Q: How does an antibody grip a patch of strands and loops where lysine, arginine and aspartate lie among small nonpolar and aromatic side chains? The target is a cyanophage baseplate Pam3 plug gp18 domain-containing protein from Bacillota.

Target sequence: MRDRIIVKKELIPYGFNIALGKDKFNMRFAYNKRADLFTVSLYRDGKLLCHAEPIVYGVPLFRDIYESGVFPMPDIVPLDESGQEQAVTWENFGETVFLTIDNGK

Starting antibody Fv: VH: QVQLVQSGAEVKKPGSSVKVSCKASGYTFTDYSMHWVRQAPGQGLEWMGEIFIIDGSADYNQRFKGRVTITADESTSTAYMELSSLRSEDTAVYYCARPDRKYITSEMIWGQGTLVTVSS VL: DIVMTQTPLSLSVTPGQPASISCRSSQSLVDSYGNTYLHWYLQKPGQSPQLLIYEVSNRASGVPDRFSGSGSGTDFTLKISRVEAEDVGVYYCMQEYDNTKTFGQGTKLEIK

Folding the sequences together gives this model.
């Protein structure tokens, strides 16, 4: 079982600081009701690195814009590790589908 | 050149509200969060909150018990801090501050400060 | 709320002598990866605060090596090995463990 980033969907729009290895980031979460789509914006030391990255089941976050030494090194993937879910929805996010972290340790 | 220019000093009565502005220039306003920090005369620094400009969400110091509201207007590149139900102990210099990208933590570019005096 | 407590609140030092400032937090500032979110600032008279030490012990650029930071968990110390006239001002510890930031009360350093 991998480490997880826990998002409290009832608090959205909100965010928090998170350490990913030696680096500290701030993640800000939003939800588009029309699309049933969560997004995350990523800050490092108060500087915006990515706005509104879609949280899509099985798709690692930030990989299209990844920059070594700037973005979080671990893969962050929205998954249900039990394998029963196939999409990120309002109903399952933070319940059965989590932002999983692969640190490669 | 990054600049944060704040509105002028204000004198307020207890029970009223104050709204301090911070106009940003020299950078893309939505690229950085903005902090508000105050310092009462002869006292230490007190962090009030932080706004994430791109989505307008903000984190607040719980000591203010919902008396503080931090907002931003993207079209004018201006951040605002409003403090309500003013008390005499709210007399302070209020600063906006933007993170400086020089370090991965905590260095700031500061506005010039705005003195708010609360007296009857 | 994380409360930061500094001691002493005032310090008067003969030039060339050492100085030590303590900072205590009401809870651990260490995350599960071992990062510690404690920083030190110096506010010189009439100036905005400037970063002195970040993450307990790392000196900011341009900060002389006579400044050092140490500590762990909830107890932190700033040391100045030899105080100089330019070191006068108010020293603050600050935490940013959560989404919040809290400064200590400040320690005013003066020259005897």
């Amino acid at each position: 079982m991998r480490d997880r980033i826990i998002v409290k969907k009832e608090l959205i729009p909100y965010g928090f600081n998170i350490a990913l290895g030696k680096d500290k980031f701030n993640m800000r979460f939003a939800y588009n009701k029309r699309a049933d789509l969560f997004t995350v914006s990523l800050y490092r030391d108060g500087k915006l690195l990515c706005h509104a990255e879609p949280i899509v089941y099985g798709v690692p976050l930030f990989r299209d814009i990844y920059e070594s030494g700037v973005f979080p090194m671990p893969d962050i993937v929205p998954l249900d590790e039990s394998g029963q879910e196939q999409a990120v929805t309002w109903e399952n996010f933070g319940e059965t589908v989590f932002l999983t972290i692969d640190n490669g340790k | 050149q990054v600049q944060l220019v704040q509105s002028g000093a204000e004198v307020k009565k207890p029970g009223s509200s104050v709204k301090v502005s911070c106009k940003a220039s020299g950078y893309t306003f939505t690229d950085y969060s903005m902090h508000w920090v105050r310092q009462a005369p002869g006292q230490g620094l007190e962090w009030m909150g932080e706004i994430f400009i791109i989505d307008g969400s903000a984190d607040y110091n719980q000591r203010f018990k919902g008396r503080v509201t931090i907002t931003a207007d993207e079209s004018t590149s201006t951040a605002y801090m409003e403090l309500s139900s003013l008390r005499s102990e709210d007399t302070a210099v209020y600063y906006c501050a933007r993170p400086d990208r020089k370090y991965i933590t905590s260095e700031m570019i500061w506005g010039q400060g705005t003195l708010v005096t609360v007296s009857s | 709320d994380i409360v930061m407590t500094q001691t002493p609140l005032s310090l008067s030092v003969t030039p060339g002598q050492p100085a030590s400032i303590s900072c205590r937090s009401s809870q651990s500032l260490v995350d599960s990866y071992g990062n510690t979110y404690l920083h030190w600032y110096l506010q010189k008279p009439g100036q905005s605060p400037q970063l002195l030490i970040y993450e307990v012990s790392n000196r900011a650029s341009g900060v002389p090596d006579r400044f050092s930071g140490s500590g762990s968990g909830t107890d932190f110390t700033l040391k100045i090995s030899r105080v100089e006239a330019e070191d006068v001002g108010v020293y603050y510890c600050m935490q940013e463990y959560d989404n919040t930031k809290t400064f200590g009360q400040g320690t005013k350093l003066e020259i005897k």

A: It has to cover nonpolar surface without stranding charges away from water or a partner. Every structure and binding outcome here is computed, not measured. H: and L: mark the binder's heavy and light chains, numbered sequentially; target residues have no prefix.

Q: Does a variant with S to L at position H:57, Y to I at H:103 and D to Y at L:31 gain or lose affinity?

A: It gains a great deal of predicted affinity and becomes the best design so far. L:D31 only grazes A19, whereas tyrosine lies against A19 and K24, plausibly because a ring suits alanine's methyl and lysine's hydrocarbon stem. H:57 trades a hydrogen bond to R28 for packing on P13, and R28's salt bridge passes from H:D59 to H:D55. H:I103 makes no lasting contact. No single swap can take the credit.

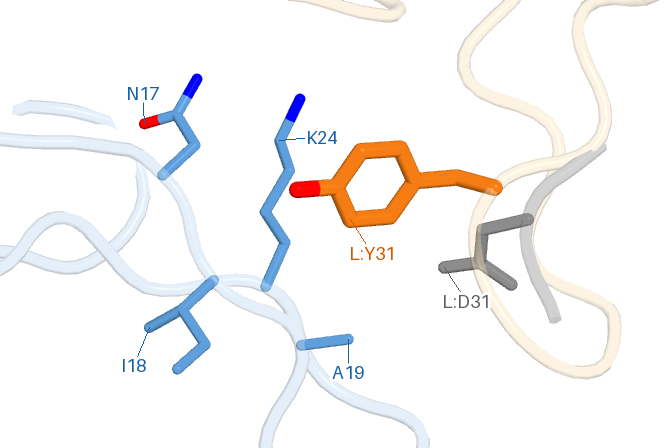
D to Y at L:31 near A19 and K24, with the old binder laid onto the new pose, the old side chain gray, the new orange and target residues blue. These views use one predicted model apiece and draw its polar contacts as dashes; some don't hold up in repeat predictions, and the text doesn't count them.

Q: Were that design to carry D to S at H:31, I to E at H:54, Y to D at L:31 and D to E at L:98, how would it fare?

A: Likely worse. L:31 gives up its packing on A19 and K24, and H:54 loses R28 and Y43, while the H:D55 salt bridge disappears. The other two swaps preserve their backbone hydrogen bonds, so lost packing and charge pairing are the likelier causes.

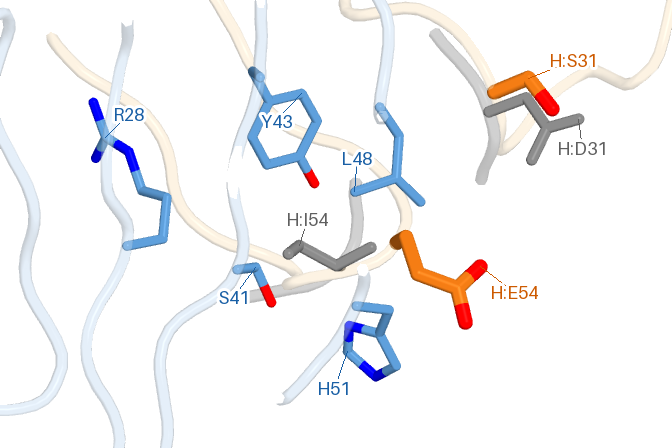
I to E at H:54 and D to S at H:31, with R28, Y43, L48 and H51.

Q: Would the best design so far bind better or worse after P to D at H:99, Y to K at L:37 and Y to W at L:97?

A: Far worse, by prediction. Proline resting on G46 gives way to an acid against D45, and L:37 loses its packing and hydrogen bond with K24. Both new charges may be poorly placed. A backbone bond from L:W97 to K24 and an H:R101 salt bridge to D45 do not compensate.

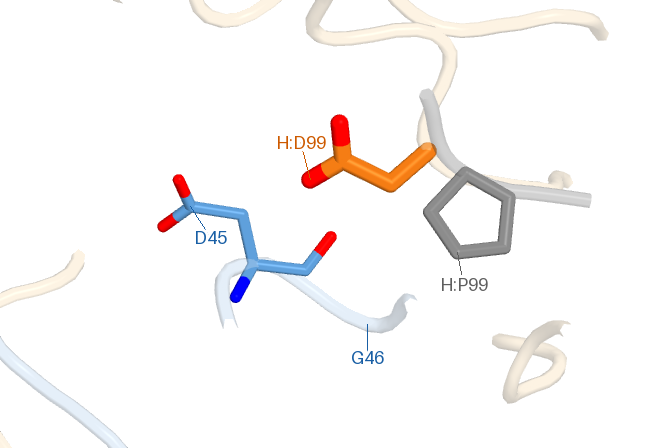
P to D at H:99, with D45 and G46.

Q: Tell me whether Y to R at H:32, L to I at H:57 and Y to N at L:31 gain or lose affinity.

A: The variant loses predicted affinity. H:32 still lies against K47 but now brings a like charge, and L:N31 merely brushes A19 and G21. Since H:I57 keeps P13, repulsion and the missing rings are the suspects.

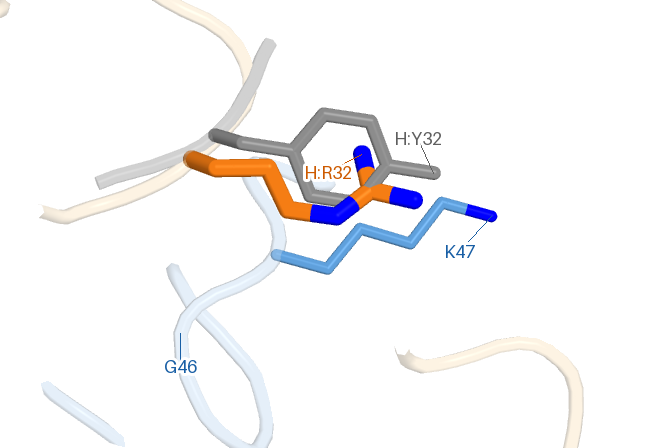
Y to R at H:32, with G46 and K47.

Q: How would it fare with S to M at H:33, L to V at H:57, D to E at H:100 and Y to T at L:37?

A: Likely far worse. No reliable pose emerges, so new contacts cannot explain it. Beforehand, H:S33 bonds to G46's backbone, H:L57 covers P13 and L:Y37 holds K24, while H:D100 has no steady partner.

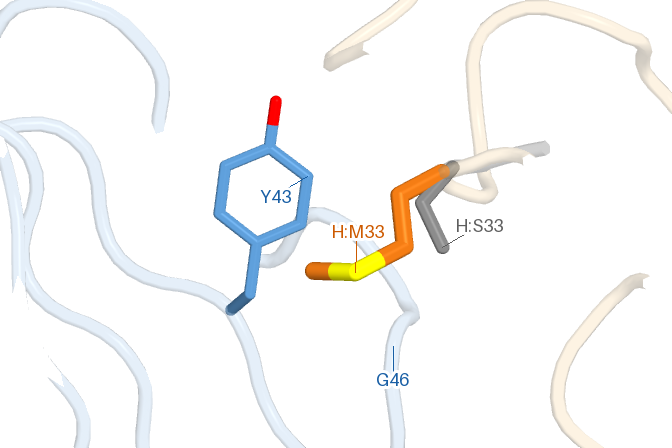
S to M at H:33, with Y43 and G46.

Q: Would it bind better or worse after D to S at H:31 and I to V at H:54?

A: Neither; predicted binding is similar. H:31 bonds to L48 backbone to backbone, which needs no particular side chain. The smaller valine lets go of R28 and L48 but keeps Y43 and H51, adding a backbone hydrogen bond to Y43. The variant is not kept.

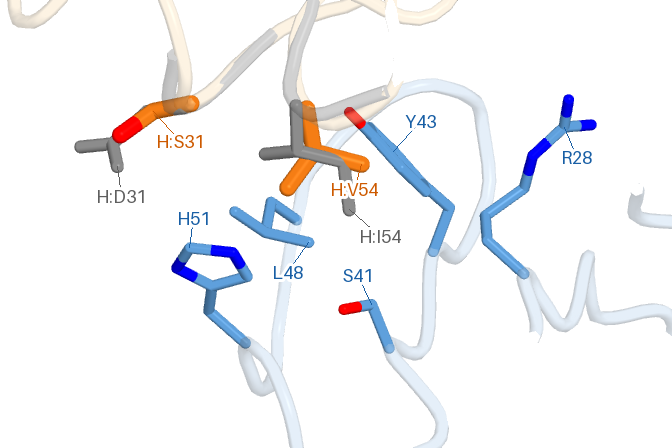
I to V at H:54 and D to S at H:31, with Y43, L48 and H51.

Q: Do those two swaps plus R to G at H:101 and I to G at H:104 gain or lose affinity?

A: They gain predicted affinity, and all four carry forward. H:101 largely releases K47, while H:104, previously without a steady contact, makes a backbone hydrogen bond to D45. As the first two swaps are neutral alone, the glycines appear to make the difference, perhaps by letting the loop settle closer.

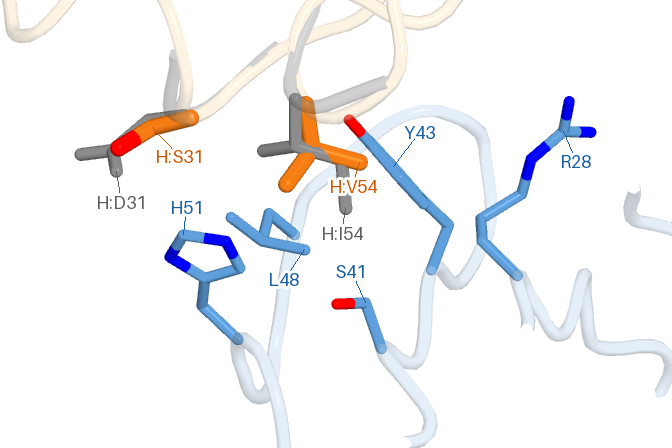
I to V at H:54 and D to S at H:31, with R28, Y43 and L48.

Q: How would this new design fare with Y to D at H:32, Y to F at L:31 and D to L at L:98?

A: Likely worse, and the contacts do not show why. H:D32 adds a salt bridge to K47, L:F31 keeps A19 and K24 while reaching I18, and L:L98 gains a backbone bond to N17. Extra contacts need not mean better predicted binding.

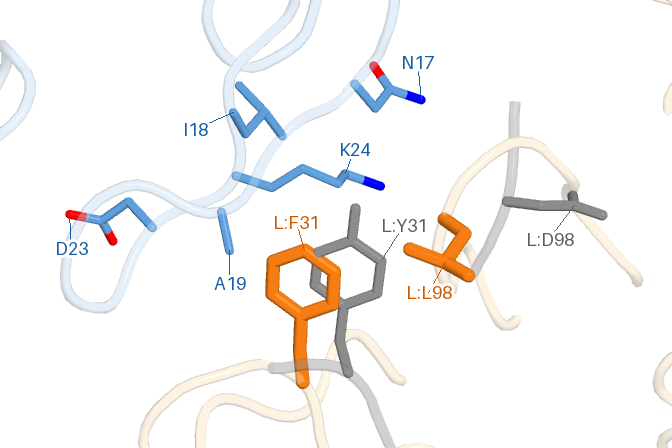
Y to F at L:31 and D to L at L:98, with N17, I18, A19 and K24.

Q: Would it bind better or worse after S to D at H:31 and Y to F at L:97?

A: Neither is expected, so the best design so far stands. The backbone bond to L48 again survives a change at H:31, and L:97 loses only a glancing touch on K24.

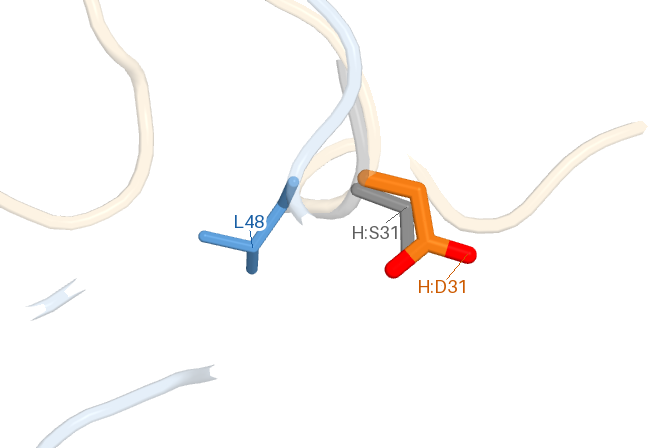
S to D at H:31, with L48.

Q: Is affinity gained or lost with E to K at H:50 and P to K at H:99?

A: A large loss is predicted. H:K99 keeps G46 and reaches D45, but puts positive charge near K24, which may repel it. H:50 shifts its faint contact from G46 to N26. Elsewhere H:V54 loses Y43 and H:D55 loses R28, and new salt bridges from H:D59 and L:E96 do not rescue the variant.

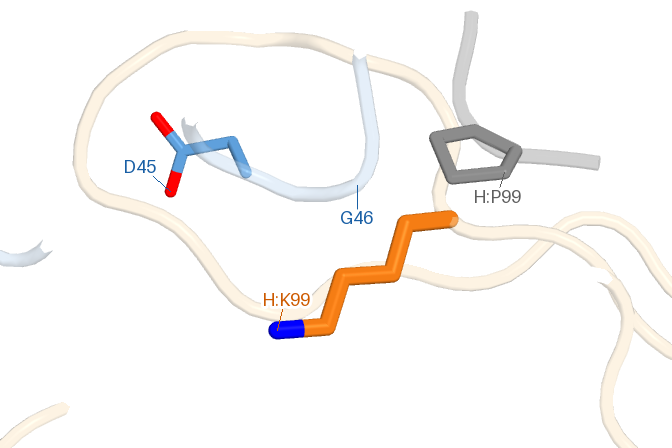
P to K at H:99, with D45 and G46.

Q: Were it to carry F to Y at H:52, Y to L at L:33 and T to S at L:100, how would it fare?

A: Likely on par, so none is adopted. The H:52 ring still rests on N26, R28 and Y43. Its new hydrogen bond to N26 may simply replace one to water. Leucine covers G21 and K22 as tyrosine does, and L:100 stays out of contact.

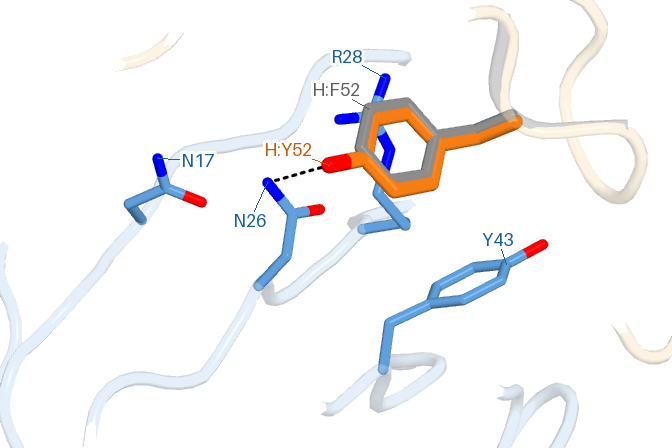
F to Y at H:52, with N26, R28 and Y43.

Q: Would it bind better or worse after S to N at H:33, V to Y at H:54 and G to Y at H:104?

A: Worse, in the prediction. H:N33 adds packing on Y43 and G46, and H:Y104 adds hydrogen bonds to D23 and R44. But H:54 leaves Y43 for L48, and H:D55 loses its salt bridge to R28. The bulkier residues may displace that loop.

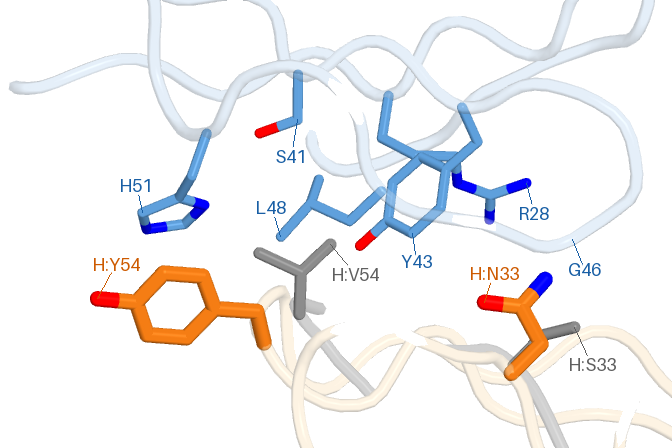
V to Y at H:54 and S to N at H:33, with Y43, G46, L48 and H51.

Q: Do F to Y at H:52, G to D at H:104 and Y to F at L:97 gain or lose affinity?

A: Neither; predicted affinity is about unchanged, and they are set aside. H:D104 keeps the backbone bond to D45 and pairs with R44, but nearby D23 and D45 may cancel that attraction. H:Y52 again bonds to N26, and L:F97 drifts off K24.

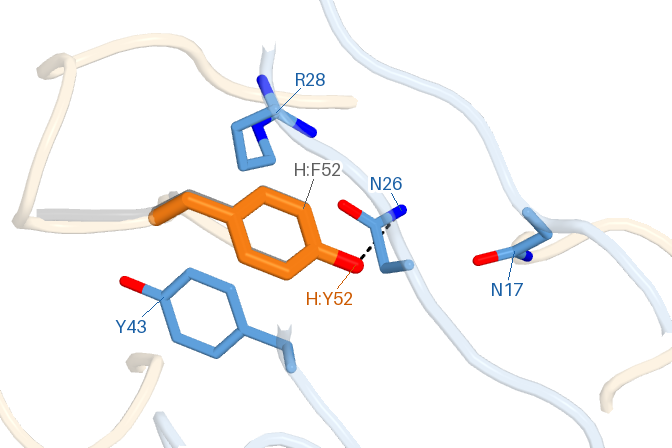
F to Y at H:52, with N17, N26, R28 and Y43.

Q: How would it fare with Y to N at H:32, D to Q at H:55 and Y to D at L:37?

A: Likely far worse, with no trustworthy pose to inspect. The swaps remove the rings against K47 and K24 and the charge paired with R28. Any of these losses could matter.

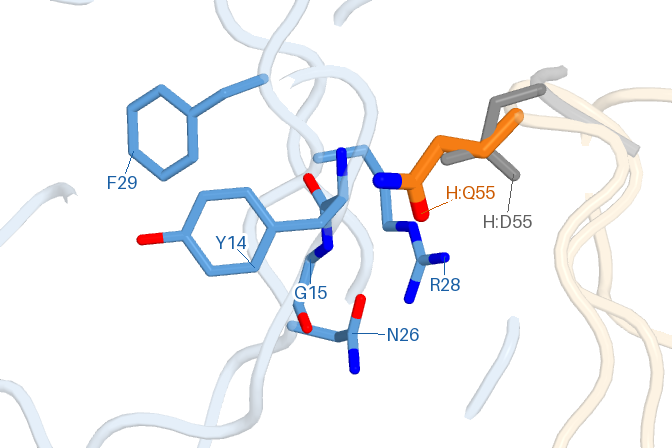
D to Q at H:55 near N26 and R28, with the variant laid onto the earlier design's pose.

Q: Would it bind better or worse after Y to Q at L:33 and Y to L at L:97?

A: Better, by prediction, and this becomes the best design so far. L:33 releases G21 and K22, while L:97 goes from grazing K24 to a backbone hydrogen bond with it. L:Y31 gains packing and a hydrogen bond at I18, and L:N35 bonds to D23. Smaller side chains may let their neighbours seat better.

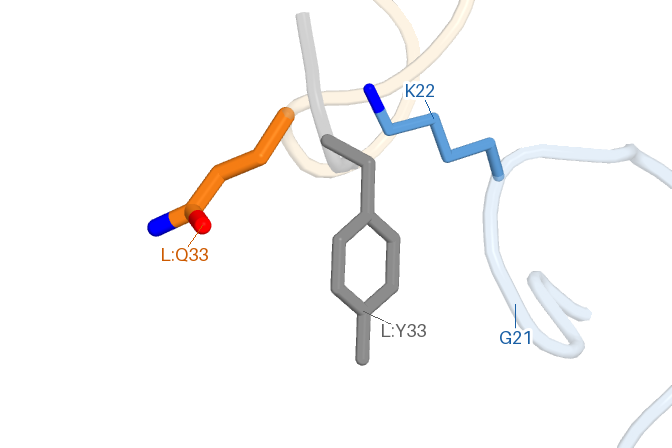
Y to Q at L:33, with G21 and K22.

Q: From there, is affinity gained or lost with I to D at H:103, T to E at H:105, L to Y at L:97 and N to T at L:99?

A: Neither, as modelled, so they are not kept. H:103 loses its packing on R44, H:105 leaves D45, and L:99 still skims N17. Tyrosine at L:97 retains the backbone bond to K24, so that bond does not require leucine.

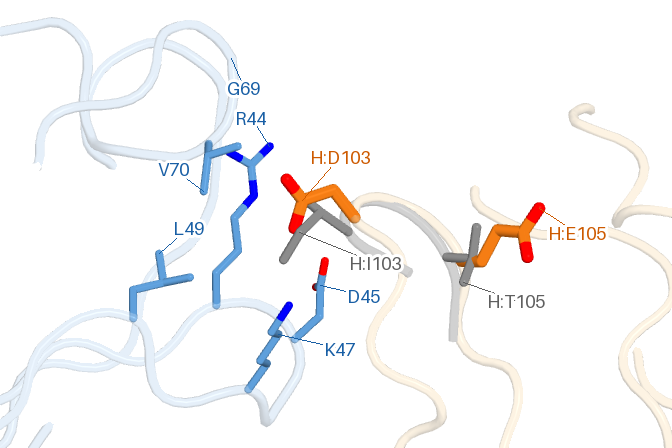
I to D at H:103 and T to E at H:105, with R44 and D45.

Q: How would it fare with Y to D at L:31, E to N at L:96 and D to E at L:98?

A: Likely worse. Aspartate abandons the ring's hold on I18, A19 and K24, and L:N35, L:Y37 and L:L97 lose hydrogen bonds. L:96 and L:98 keep their backbone bonds, which points toward L:31 without isolating it.

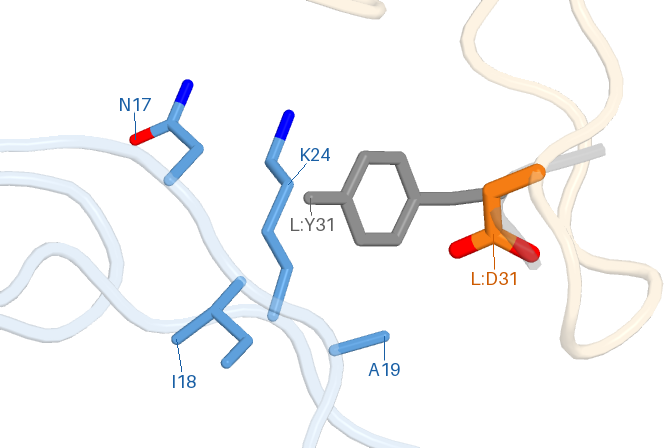
Y to D at L:31, with I18, A19 and K24.

Q: Would it bind better or worse after F to Y at H:52 and Y to W at L:31?

A: Neither; binding is expected to be similar, and the best design so far stays. Tryptophan covers I18, A19 and K24 and reaches N17, perhaps offsetting the lost hydrogen bond to I18. H:Y52 again bonds to N26 without evident benefit.

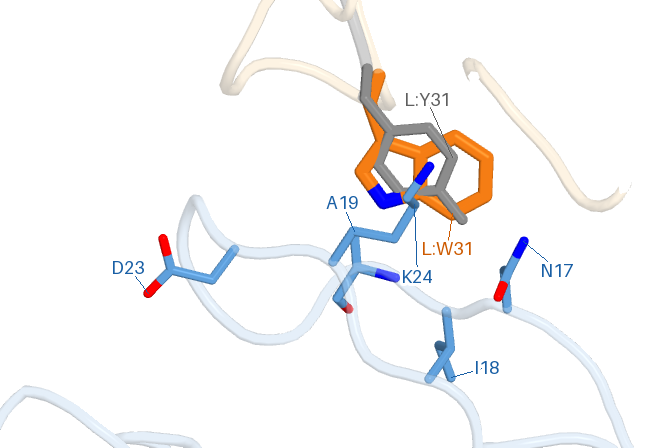
Y to W at L:31, with N17, I18, A19 and K24.

Q: Which design is best overall?

A: The one with H:S31, H:V54, H:L57, H:G101, H:I103, H:G104, L:Y31, L:Q33 and L:L97. It is predicted to bind far better than the start, with a confidently modelled interface.

Its sequence: VH: QVQLVQSGAEVKKPGSSVKVSCKASGYTFTSYSMHWVRQAPGQGLEWMGEIFIVDGLADYNQRFKGRVTITADESTSTAYMELSSLRSEDTAVYYCARPDGKIGTSEMIWGQGTLVTVSS VL: DIVMTQTPLSLSVTPGQPASISCRSSQSLVYSQGNTYLHWYLQKPGQSPQLLIYEVSNRASGVPDRFSGSGSGTDFTLKISRVEAEDVGVYYCMQELDNTKTFGQGTKLEIK

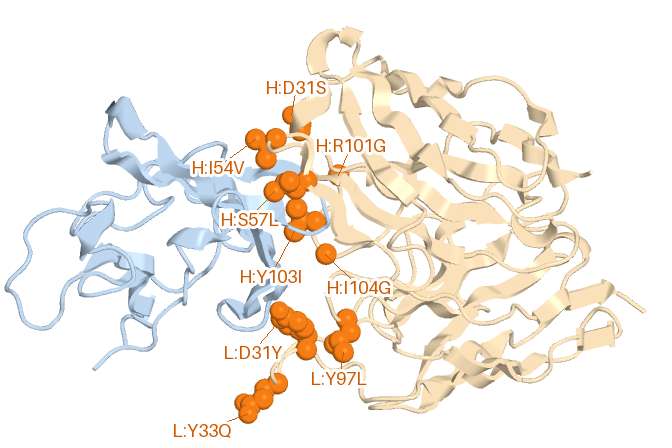
The final complex, with the target pale blue, the binder pale orange and side chains that differ from the start as orange spheres.

Q: What does this target want from a binder?

A: The predictions favor rings against its nonpolar patches and long charged side chains: tyrosine or tryptophan at L:31 over I18, A19 and K24, L:Y37 on K24, H:Y32 on K47, and phenylalanine or tyrosine at H:52 over N26, R28 and Y43. They also favor valine or isoleucine at H:54 against Y43 and H51, H:D55 paired with R28, H:L57 on P13 and H:P99 on G46.

Backbone hydrogen bonds to L48, G46, D45, K24 and N17 complete the interface and tolerate several side chains. Reducing bulk appears helpful at H:101 with H:104, and at L:33 with L:97.

The predictions disfavor variants with a charge at H:99, a small polar residue at L:31, glutamate or tyrosine at H:54, or no ring at H:32 or L:37. Those swaps always come with others, so each warning is an inference.